The target was an NTP pyrophosphohydrolase MazG-like domain-containing protein. Its site lay across helices and combined aromatic and aliphatic side chains with an acidic cluster and a small basic patch. The binder was an antibody Fv.

Target sequence: MEVKYVQEKLKEMYFKKDSERGVYATFTWLVEEIGELAEALLSNNKDSIEEELADVIAWAFSIANLANIDVEEALRKKYKL

Starting design: VH: QVQLVQSGAEVKKPGSSVKVSCKASGGIFSNLLISWVRQAPGQGLEWMGWILPINGKTNYAQKFQGRVIITADESSNTAYMELNSLKSEDTAVYYCAKLNLLILGGGFFPLGPRFEIWGQGTMVTVSS VL: DIVLTQTPLSLPVSLGDQASISCRSSQSLDEGPGVSPLHWYLQKPGQSPKLLIYKRYRRFSGVPDRFSGSGSGTDFTLKISRVEAEDLGVYFCSQGAEDYPITFGAGTKLELK

Backbone model:
């Protein structure tokens, strides 16, 4: 699965709602999901960790979409991939 | 651990007012988002409003706008709900509860609000 | 306002039964990845409500794993895999959608046959 494909699918699903709430409310949701991931890690529940990690990554893509940043290209540039 | 302890039961006449207290222990009171919810006998739950003590900001359900006043006293770690112009249909158990809150730059508001910790409830009876 | 319709209103069970409670919202509660602000509470007789499940499926601290939540959009379900005596009481769903006042379902009473 390509990073670009994931970013486009999440944009199709959520960009309108993320745009309506704005970048700061969208970021606030990301921070909440990081908190959920932290709780899952403390419980050592692998299924919960998997679910919350996916949510954290999805919210990071929401930020990228609001900022009009191609995540695959950003990663390639920063880490010389 | 956050705990919420409410004032005792009250009997009131129609047209009067009631003020229920909710004393918090544990946590930092100024950062506790305190909400009020009521339950008429044998009925469901009804949200009334909330207060954030650090800035005194309130949000009231439209049904109660103009009749409810929610306040906080940081010196006593106590929130209050005052309901004015009481009617018999205001007979209910009144709960205070702590909402989830994540405070970030740009504002203070709950996302996906839910009631994490509840007081024991205060019965208010309105009868002539 | 967002209306939550719970079914059934009364659910008689025997101890050890599976139980399933439905909550239907008058509009979609999908607000983002892993975020449907639909929550479940249990009110035992003579007690205040207690949070069980938040954001559709996440168990609150101390809640046993026999409780699970599922659903999407407008249709949500709370399941109890094996009912215990301590699970008896009234179950409420609640929603915390952005820009809407908080509302609750009418409740489902879980009681012994």
């Amino acid at each position: 699965m390509e990073v670009k494909y994931v970013q486009e699918k999440l944009k199709e699903m959520y960009f309108k709602k993320d745009s309506e709430r704005g970048v700061y409310a969208t970021f606030t949701w990301l921070v909440e999901e990081i908190g959920e991931l932290a709780e899952a890690l403390l419980s050592n529940n692998k299924d919960s960790i998997e679910e919350e990690l996916a949510d954290v990554i999805a919210w990071a893509f929401s930020i990228a979409n609001l900022a009009n940043i191609d995540v695959e290209e950003a990663l390639r540039k920063k880490y010389k991939l | 651990q956050v705990q919420l302890v409410q004032s005792g039961a009250e009997v009131k006449k129609p047209g009067s007012s009631v003020k229920v207290s909710c004393k918090a222990s544990g946590g930092i009171f100024s950062n506790l988002l305190i909400s009020w919810v009521r339950q008429a006998p044998g009925q469901g739950l009804e949200w009334m409003g909330w207060i954030l003590p650090i800035n005194g900001k309130t949000n009231y359900a439209q049904k109660f706008q103009g009749r409810v006043i929610i306040t906080a006293d940081e010196s006593s770690n106590t929130a209050y709900m005052e309901l004015n112009s009481l009617k018999s249909e205001d007979t209910a158990v009144y709960y205070c509860a702590k909402l989830n809150l994540l405070i970030l730059g740009g504002g203070f508001f709950p996302l996906g609000p839910r009631f994490e910790i509840w007081g024991q409830g205060t019965m208010v009876t309105v009868s002539s | 306002d967002i209306v939550l319709t719970q079914t059934p209103l009364s659910l008689p069970v025997s101890l050890g039964d599976q139980a399933s409670i439905s909550c239907r919202s008058s509009q979609s509660l999908d607000e983002g990845p892993g975020v449907s602000p639909l929550h479940w509470y249990l009110q035992k007789p003579g007690q205040s409500p207690k949070l069980l499940i938040y954001k559709r499926y996440r168990r609150f601290s101390g809640v046993p794993d026999r409780f699970s939540g599922s659903g999407s959009g407008t249709d949500f379900t709370l399941k109890i895999s094996r009912v215990e005596a301590e699970d008896l009481g009234v179950y409420f769903c609640s929603q915390g959608a952005e820009d809407y006042p908080i509302t609750f379902g009418a409740g489902t009473k879980l009681e012994l046959k």

All structures and binding outcomes described here were computed, not measured. Numbering is sequential along each chain rather than by an antibody scheme; binder residues are marked heavy or light, and all others are the target's.

At the start, leucines of CDR-H3 covered Thr28, Trp29 and Val31. CDR-L1 reached Tyr14, Trp59 and the basic Lys17 and Arg21, while CDR-L2 faced the acidic Glu32, Glu33, Glu36, Glu52 and Asp55.

## Step 1: heavy 109 and 112

The pair of mutations heavy F109H and G112S was predicted to underperform the starting design. In CDR-H3, heavy Phe109 had only grazed Ala25, and heavy Gly112 had grazed Trp29. The variant could not be placed reliably on the target, and such marginal contacts did not explain the loss.

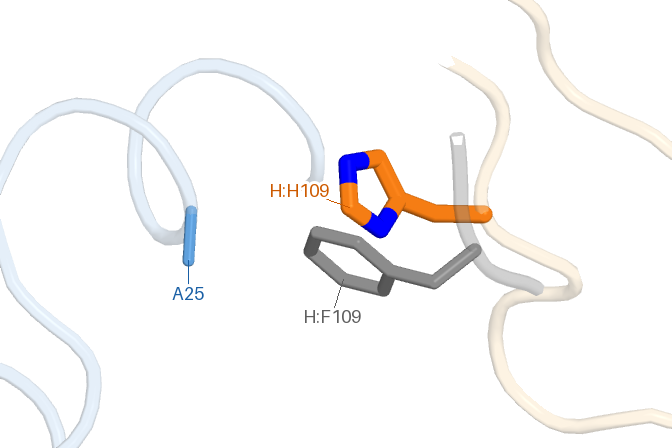
Heavy F109H beside target Ala25, with the old side chain in gray, the new one in orange and the target in blue. Each close-up shows one of several predicted models, with close polar atoms joined by dashes; the discussion ignores those that don't recur across predictions.

## Step 2: heavy 111 and light 55

Where heavy L111V and light K55Q were made, predicted affinity fell. Heavy Leu111 had rested against Thr28 and Trp29, and light Lys55 had formed salt bridges with Glu32, Glu33 and Glu36. No dependable binding geometry emerged. Either valine's shorter reach or glutamine's lack of charge could have been responsible.

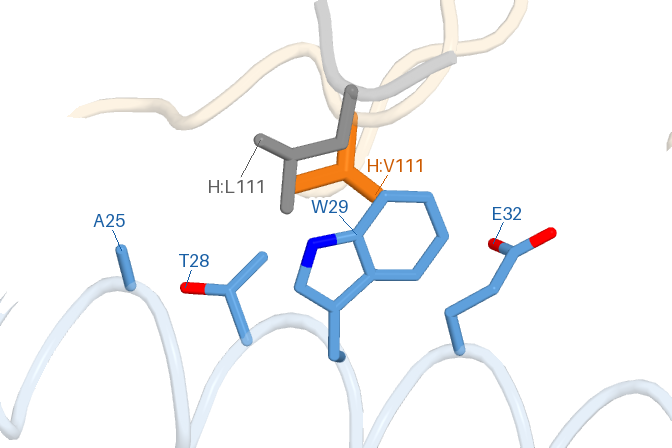
Heavy L111V among target Ala25, Thr28, Trp29 and Glu32.

## Step 3: heavy 112 and light 35

With heavy G112S and light V35T, affinity was estimated to be higher than that of the starting design, and both mutations were kept. Heavy Ser112 settled against Trp29, which glycine had scarcely reached. Light Thr35, similar in shape to valine, preserved the packing with Trp29 and Trp59.

Elsewhere, contact with Glu32 passed from heavy Leu102 to heavy Leu111, light Lys55 lost its bridge to Glu33, and light Glu98 lost its hydrogen bond to Trp29. Fuller coverage of the tryptophan may have outweighed these losses, though neither mutation was tested alone.

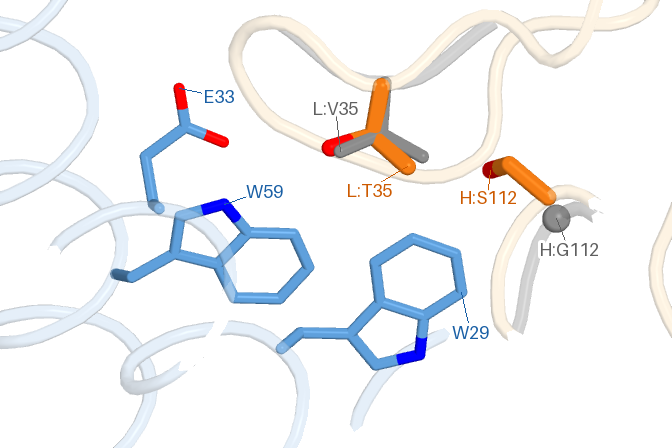
Light V35T and heavy G112S with target Trp29, Glu33 and Trp59.

## Step 4: heavy 28 and 104

A variant with heavy I28T and L104F was built from the best design so far. It was modelled as the stronger binder and carried forward. Heavy position 28, in CDR-H1, made no lasting contact in either form. In CDR-H3, heavy Leu104 had by then touched Phe27, Thr28 and Val31; phenylalanine retained Phe27 and Val31, while heavy Ser112 drew away from Trp29. An aromatic ring plausibly suited this nonpolar patch, but its contribution was not isolated.

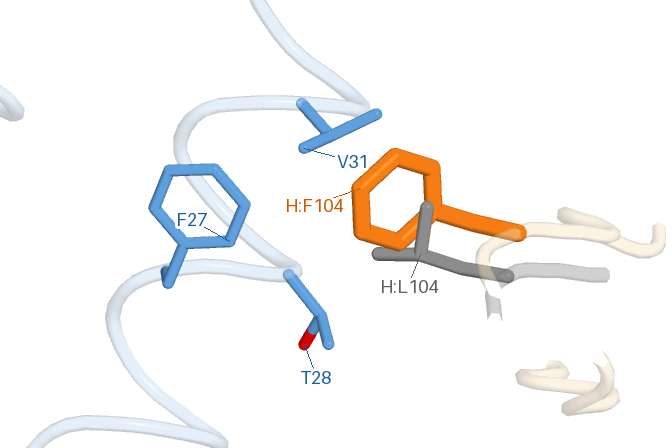
Heavy L104F with target Phe27, Thr28 and Val31.

## Step 5: heavy 111, light 32 and 57

Introduced together, heavy L111P, light G32D and light Y57P severely impaired predicted binding. Heavy Leu111 had covered Thr28, Trp29 and Glu32, light Gly32 had skirted Tyr14 and Trp59, and light Tyr57 had hydrogen-bonded to Asp55. The variant had no convincing placement. The prolines may have distorted their loops, or the new carboxylate may have been unwelcome beside aromatic rings.

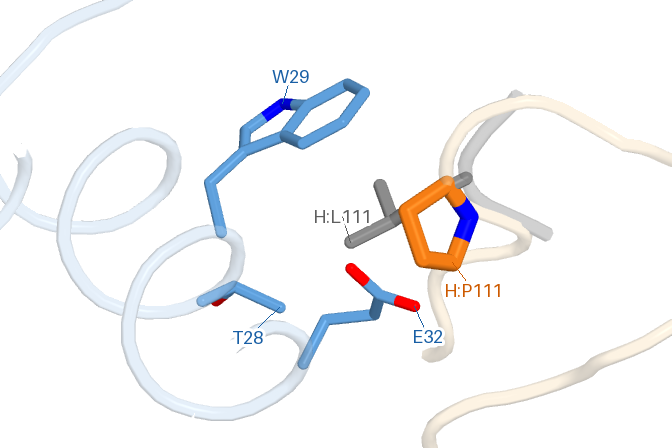
Heavy L111P with target Thr28, Trp29 and Glu32.

## Step 6: heavy 100

The single mutation heavy N100H was predicted to outperform the best design so far and was adopted. Asparagine at this CDR-H3 position had made no persistent contact, whereas histidine lay against Glu32 and hydrogen-bonded to it. The larger imidazole probably spanned a gap that the amide could not. Heavy Ser112 also returned to Trp29, and light Glu98 gained a salt bridge to Lys17 and a hydrogen bond to Trp29.

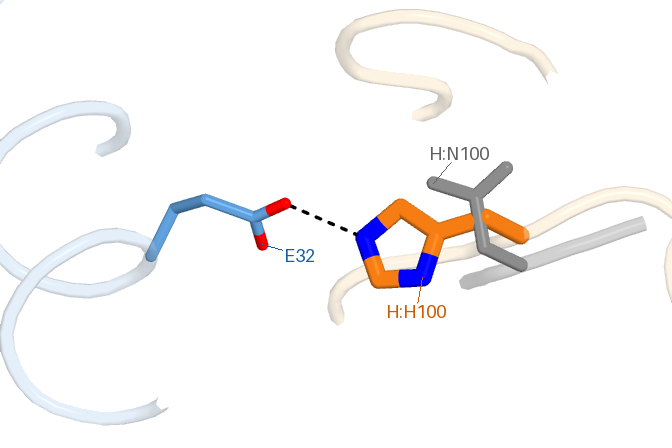
Heavy N100H beside target Glu32.

## Step 7: heavy 109 and 113

Where heavy F109H and P113L were made, computed affinity declined. Histidine touched Thr28, as heavy Phe109 by then did, and heavy position 113 stayed off the target. The visible losses lay in the other chain, where light Glu31 and light Glu98 both let go of Lys17, suggesting an indirect effect on how the Fv sat.

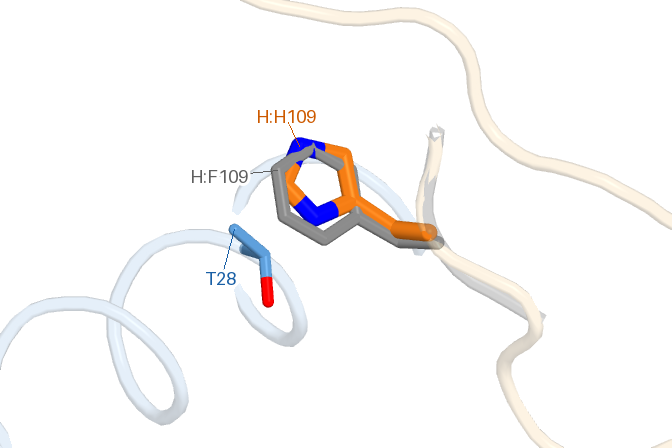
Heavy F109H beside target Thr28.

## Step 8: heavy 99, 100 and 109

The affinity of a variant with heavy L99G, H100N and F109V was estimated to be far lower than that of the best design so far. Reverting heavy His100 removed its hold on Glu32, heavy Val109 fell short of Thr28, and light Glu31 left Lys17. Heavy position 99 had no steady contact either way, although glycine may have loosened CDR-H3. The reversion undid the gain of step 6 and probably explained part of the drop.

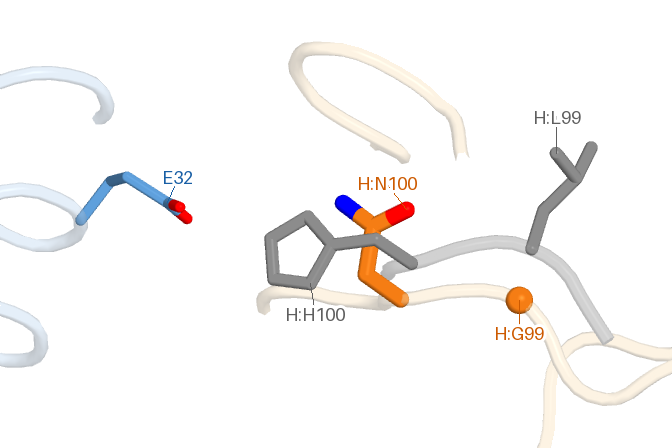
Heavy H100N and L99G with target Glu32.

## Step 9: heavy 111, light 37 and 100

Heavy L111N, light P37L and light Y100Q were built into the best design so far. The result was predicted to be the stronger binder, and all three were retained. Heavy Asn111 kept leucine's contacts with Trp29 and Glu32 but met Thr28 with a hydrogen bond, a natural pairing for an amide and a polar residue. Light Leu37 reached Trp29, which proline had not, while light position 100 in CDR-L3 remained out of contact.

Light Glu31 exchanged its packing against Lys17 for salt bridges to Lys17 and Arg21, and heavy Arg114 lost its bridges to Glu32 and Glu36. No single mutation could be credited.

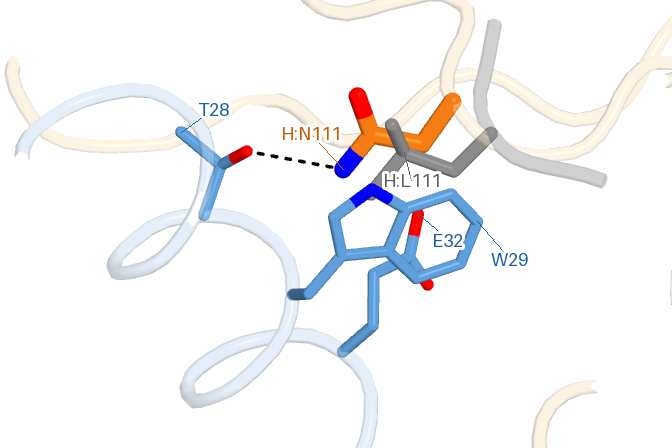
Heavy L111N with target Thr28, Trp29 and Glu32.

## Step 10: heavy 109 and 113

When introduced into this newer binder, heavy F109H and P113L had little effect on predicted binding and were not kept. The Thr28 contact survived, and heavy Leu113 again stayed clear of the target. Light Glu31 gained contact with Trp29, while light Pro33 left Asp55 and light Glu98 lost its bonds to Arg21 and Trp29. These shifts did not explain why the pair was better tolerated than in step 7.

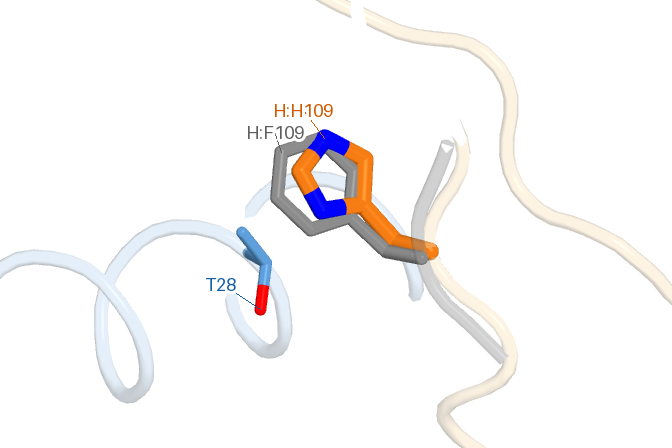
Heavy F109H next to target Thr28.

## Step 11: heavy 109

Heavy F109H alone was predicted to underperform the best design so far by a wide margin. Histidine still touched Thr28, and heavy Phe104 now did too, but heavy Asn111 lost both its hydrogen bond to Thr28 and its contact with Glu32. The more polar ring may have unsettled the neighbouring stretch of loop. Comparison with step 10 suggested that heavy P113L had cushioned the change in this background.

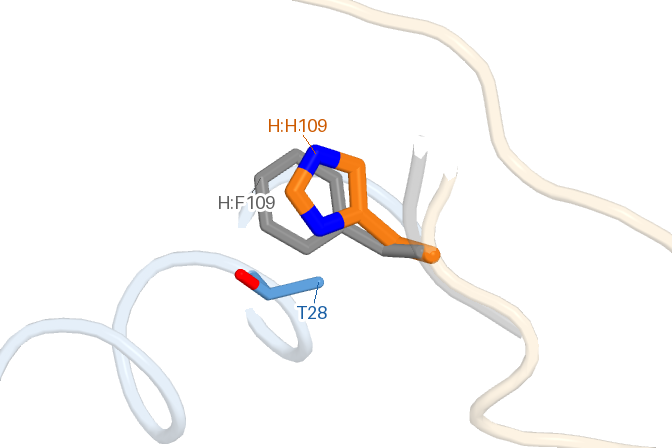
Heavy F109H with target Thr28.

## Step 12: light 37 and 58

Where light L37P and R58Q were made, modelled affinity dropped sharply. Light Arg58 of CDR-L2 had formed salt bridges with Glu33, Glu36, Glu52 and Asp55. Glutamine hydrogen-bonded to Glu36 and Glu52 but could not offset their charge. Proline at light position 37 gave up Trp29.

Heavy His100 and heavy Asn111 also lost packing against Glu32, and light Glu31 its bridge to Arg21, although heavy Phe109 reached Tyr24. The missing positive charge was a likely contributor, but was not tested separately.

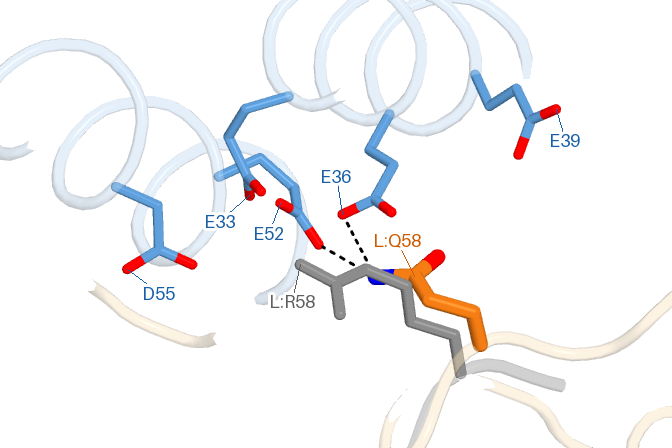
Light R58Q among target Glu33, Glu36, Glu39, Glu52 and Asp55.

## Step 13: light 32 and 34

With light G32Y and G34L, affinity was estimated to be far below that of the best design so far. These glycines flanked light Pro33, the first brushing Tyr14 and Trp59, the second Glu33 and Asp55. No trustworthy complex was obtained. Bulky side chains may have found no room, or the turn may have needed backbone angles that favor glycine.

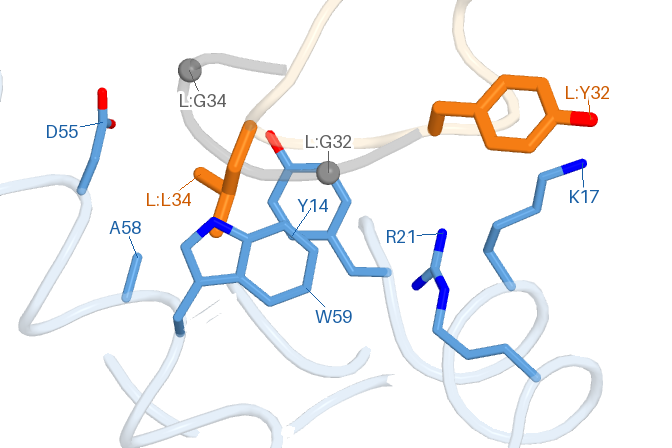
Light G34L and G32Y, laid onto the earlier design's pose, with target Tyr14, Lys17, Arg21, Asp55, Ala58 and Trp59.

## Step 14: light 57

The light Y57H variant, built from the best design so far, was predicted to be neither clearly stronger nor weaker and was set aside. The CDR-L2 tyrosine had by then only skimmed Glu51, Glu52 and Asp55. Histidine leaned on Glu51 and hydrogen-bonded to it, while light Pro33 lost contact with Asp55. The changes may have cancelled, or the new bond may have offered little over bonding to water.

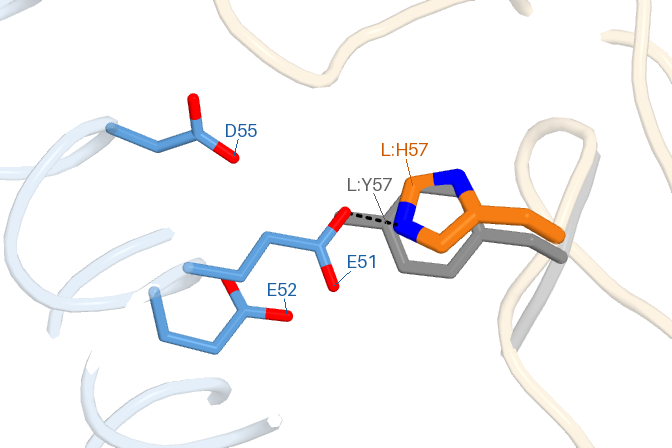
Light Y57H with target Glu51, Glu52 and Asp55.

## Step 15: heavy 104, light 31 and 33

Introducing heavy F104L, light E31N and light P33I greatly impaired computed binding. Heavy Phe104 had covered Phe27 and Val31, and light Glu31 had paired with Lys17 and Arg21. Light Pro33 had nestled among Tyr14, Asp55, Ala58 and Trp59, its backbone hydrogen-bonded to Trp59. The variant's position on the target was uncertain, and the loss of the aromatic ring, the charge or proline's rigidity could each have mattered.

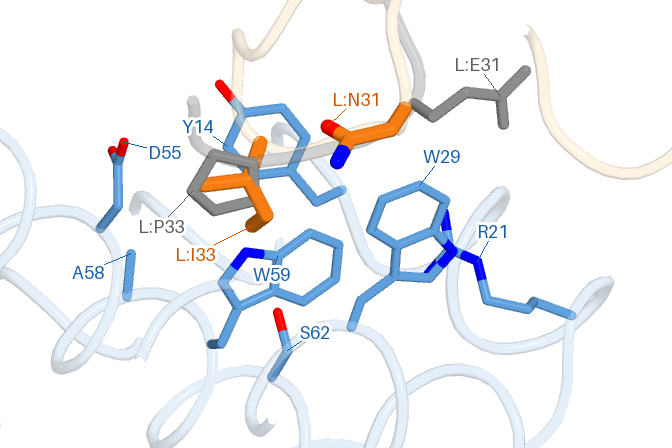
Light P33I and E31N with target Tyr14, Arg21, Trp29, Asp55, Ala58 and Trp59.

## Step 16: heavy 102 and light 33

The combination of heavy L102M and light P33L was predicted to fall far short of the best design so far. Heavy Leu102 had lain across Thr28, Val31 and Glu32, and light Pro33 had occupied its niche by Tyr14 and Trp59. Again no reliable arrangement was found. Together with step 15, this suggested that the niche preferred compact proline to larger branched side chains, although the more flexible methionine could also have contributed.

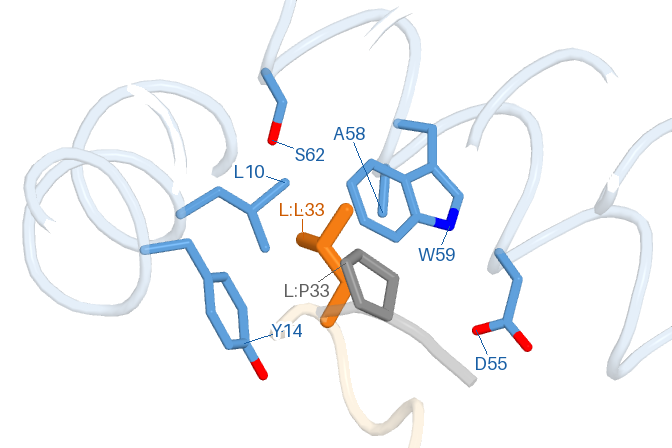
Light P33L among target Leu10, Tyr14, Asp55, Ala58, Trp59 and Ser62.

## Step 17: heavy 111

Where heavy N111H was made, predicted affinity decreased. Histidine touched Thr28, Trp29 and Glu32, but hydrogen-bonded to Glu32 instead of Thr28. Heavy Ser112, heavy Arg114 and light Lys55 also gained polar contacts with Glu32, while heavy Leu102 lost Glu32 and heavy Phe109 lost Thr28. The new bonds around one glutamate apparently did not repay the lost packing and the bond to Thr28.

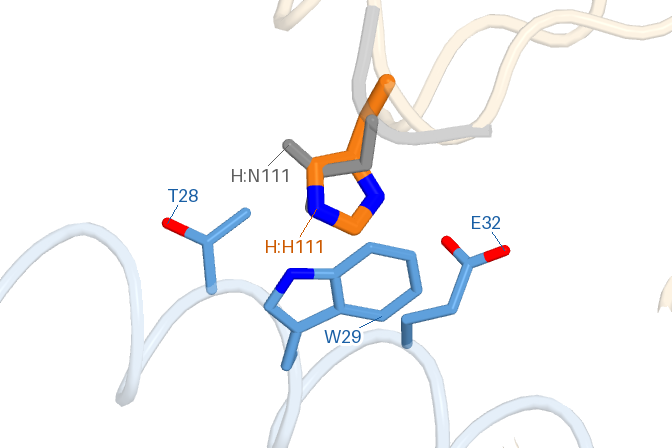
Heavy N111H with target Thr28, Trp29 and Glu32.

## The resulting design

The best design overall was that of step 9, predicted to bind far better than the start. It carried heavy I28T, N100H, L104F, L111N and G112S, with light V35T, P37L and Y100Q.

Final design: VH: QVQLVQSGAEVKKPGSSVKVSCKASGGTFSNLLISWVRQAPGQGLEWMGWILPINGKTNYAQKFQGRVIITADESSNTAYMELNSLKSEDTAVYYCAKLHLLIFGGGFFPNSPRFEIWGQGTMVTVSS VL: DIVLTQTPLSLPVSLGDQASISCRSSQSLDEGPGTSLLHWYLQKPGQSPKLLIYKRYRRFSGVPDRFSGSGSGTDFTLKISRVEAEDLGVYFCSQGAEDQPITFGAGTKLELK

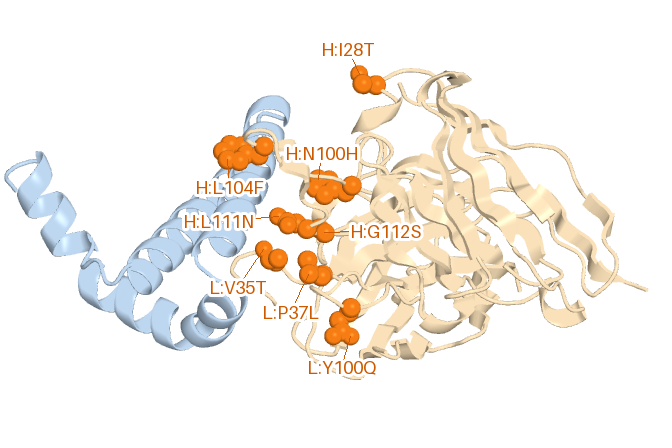
The whole final complex, with the target in pale blue, the binder in pale orange and side chains that differ from the start as orange spheres.

## What the predictions favored

Along the target helix from Phe27 to Glu32, the predictions favored nonpolar cover combined with well-placed hydrogen bonds. Heavy Leu102, heavy Phe104 and heavy Phe109 supplied the cover, while heavy His100 bonded to Glu32 and heavy Asn111 to Thr28. Single mutations supported the choices at heavy positions 100, 109 and 111 most directly. Trp29 was surrounded by small side chains at heavy 112 and light 35, together with a leucine at light 37.

Elsewhere, the favored design matched charge and shape. Light Arg58 faced the acidic cluster, helped by light Lys55 and light Tyr54 at Glu36, and glutamates at light 31 and 98 faced the basic patch. A proline at light 33, flanked by glycines, fitted beside Tyr14 and Trp59. These preferences rested on modelled contacts and combined mutations, and so were less certain.

The predictions argued against enlarging that glycine–proline–glycine turn, neutralizing the charged light-chain residues, putting new prolines into contacting loops, or placing histidine alone at heavy 109 or 111. Extra polar contacts were not enough in themselves, particularly where they came at the expense of existing packing.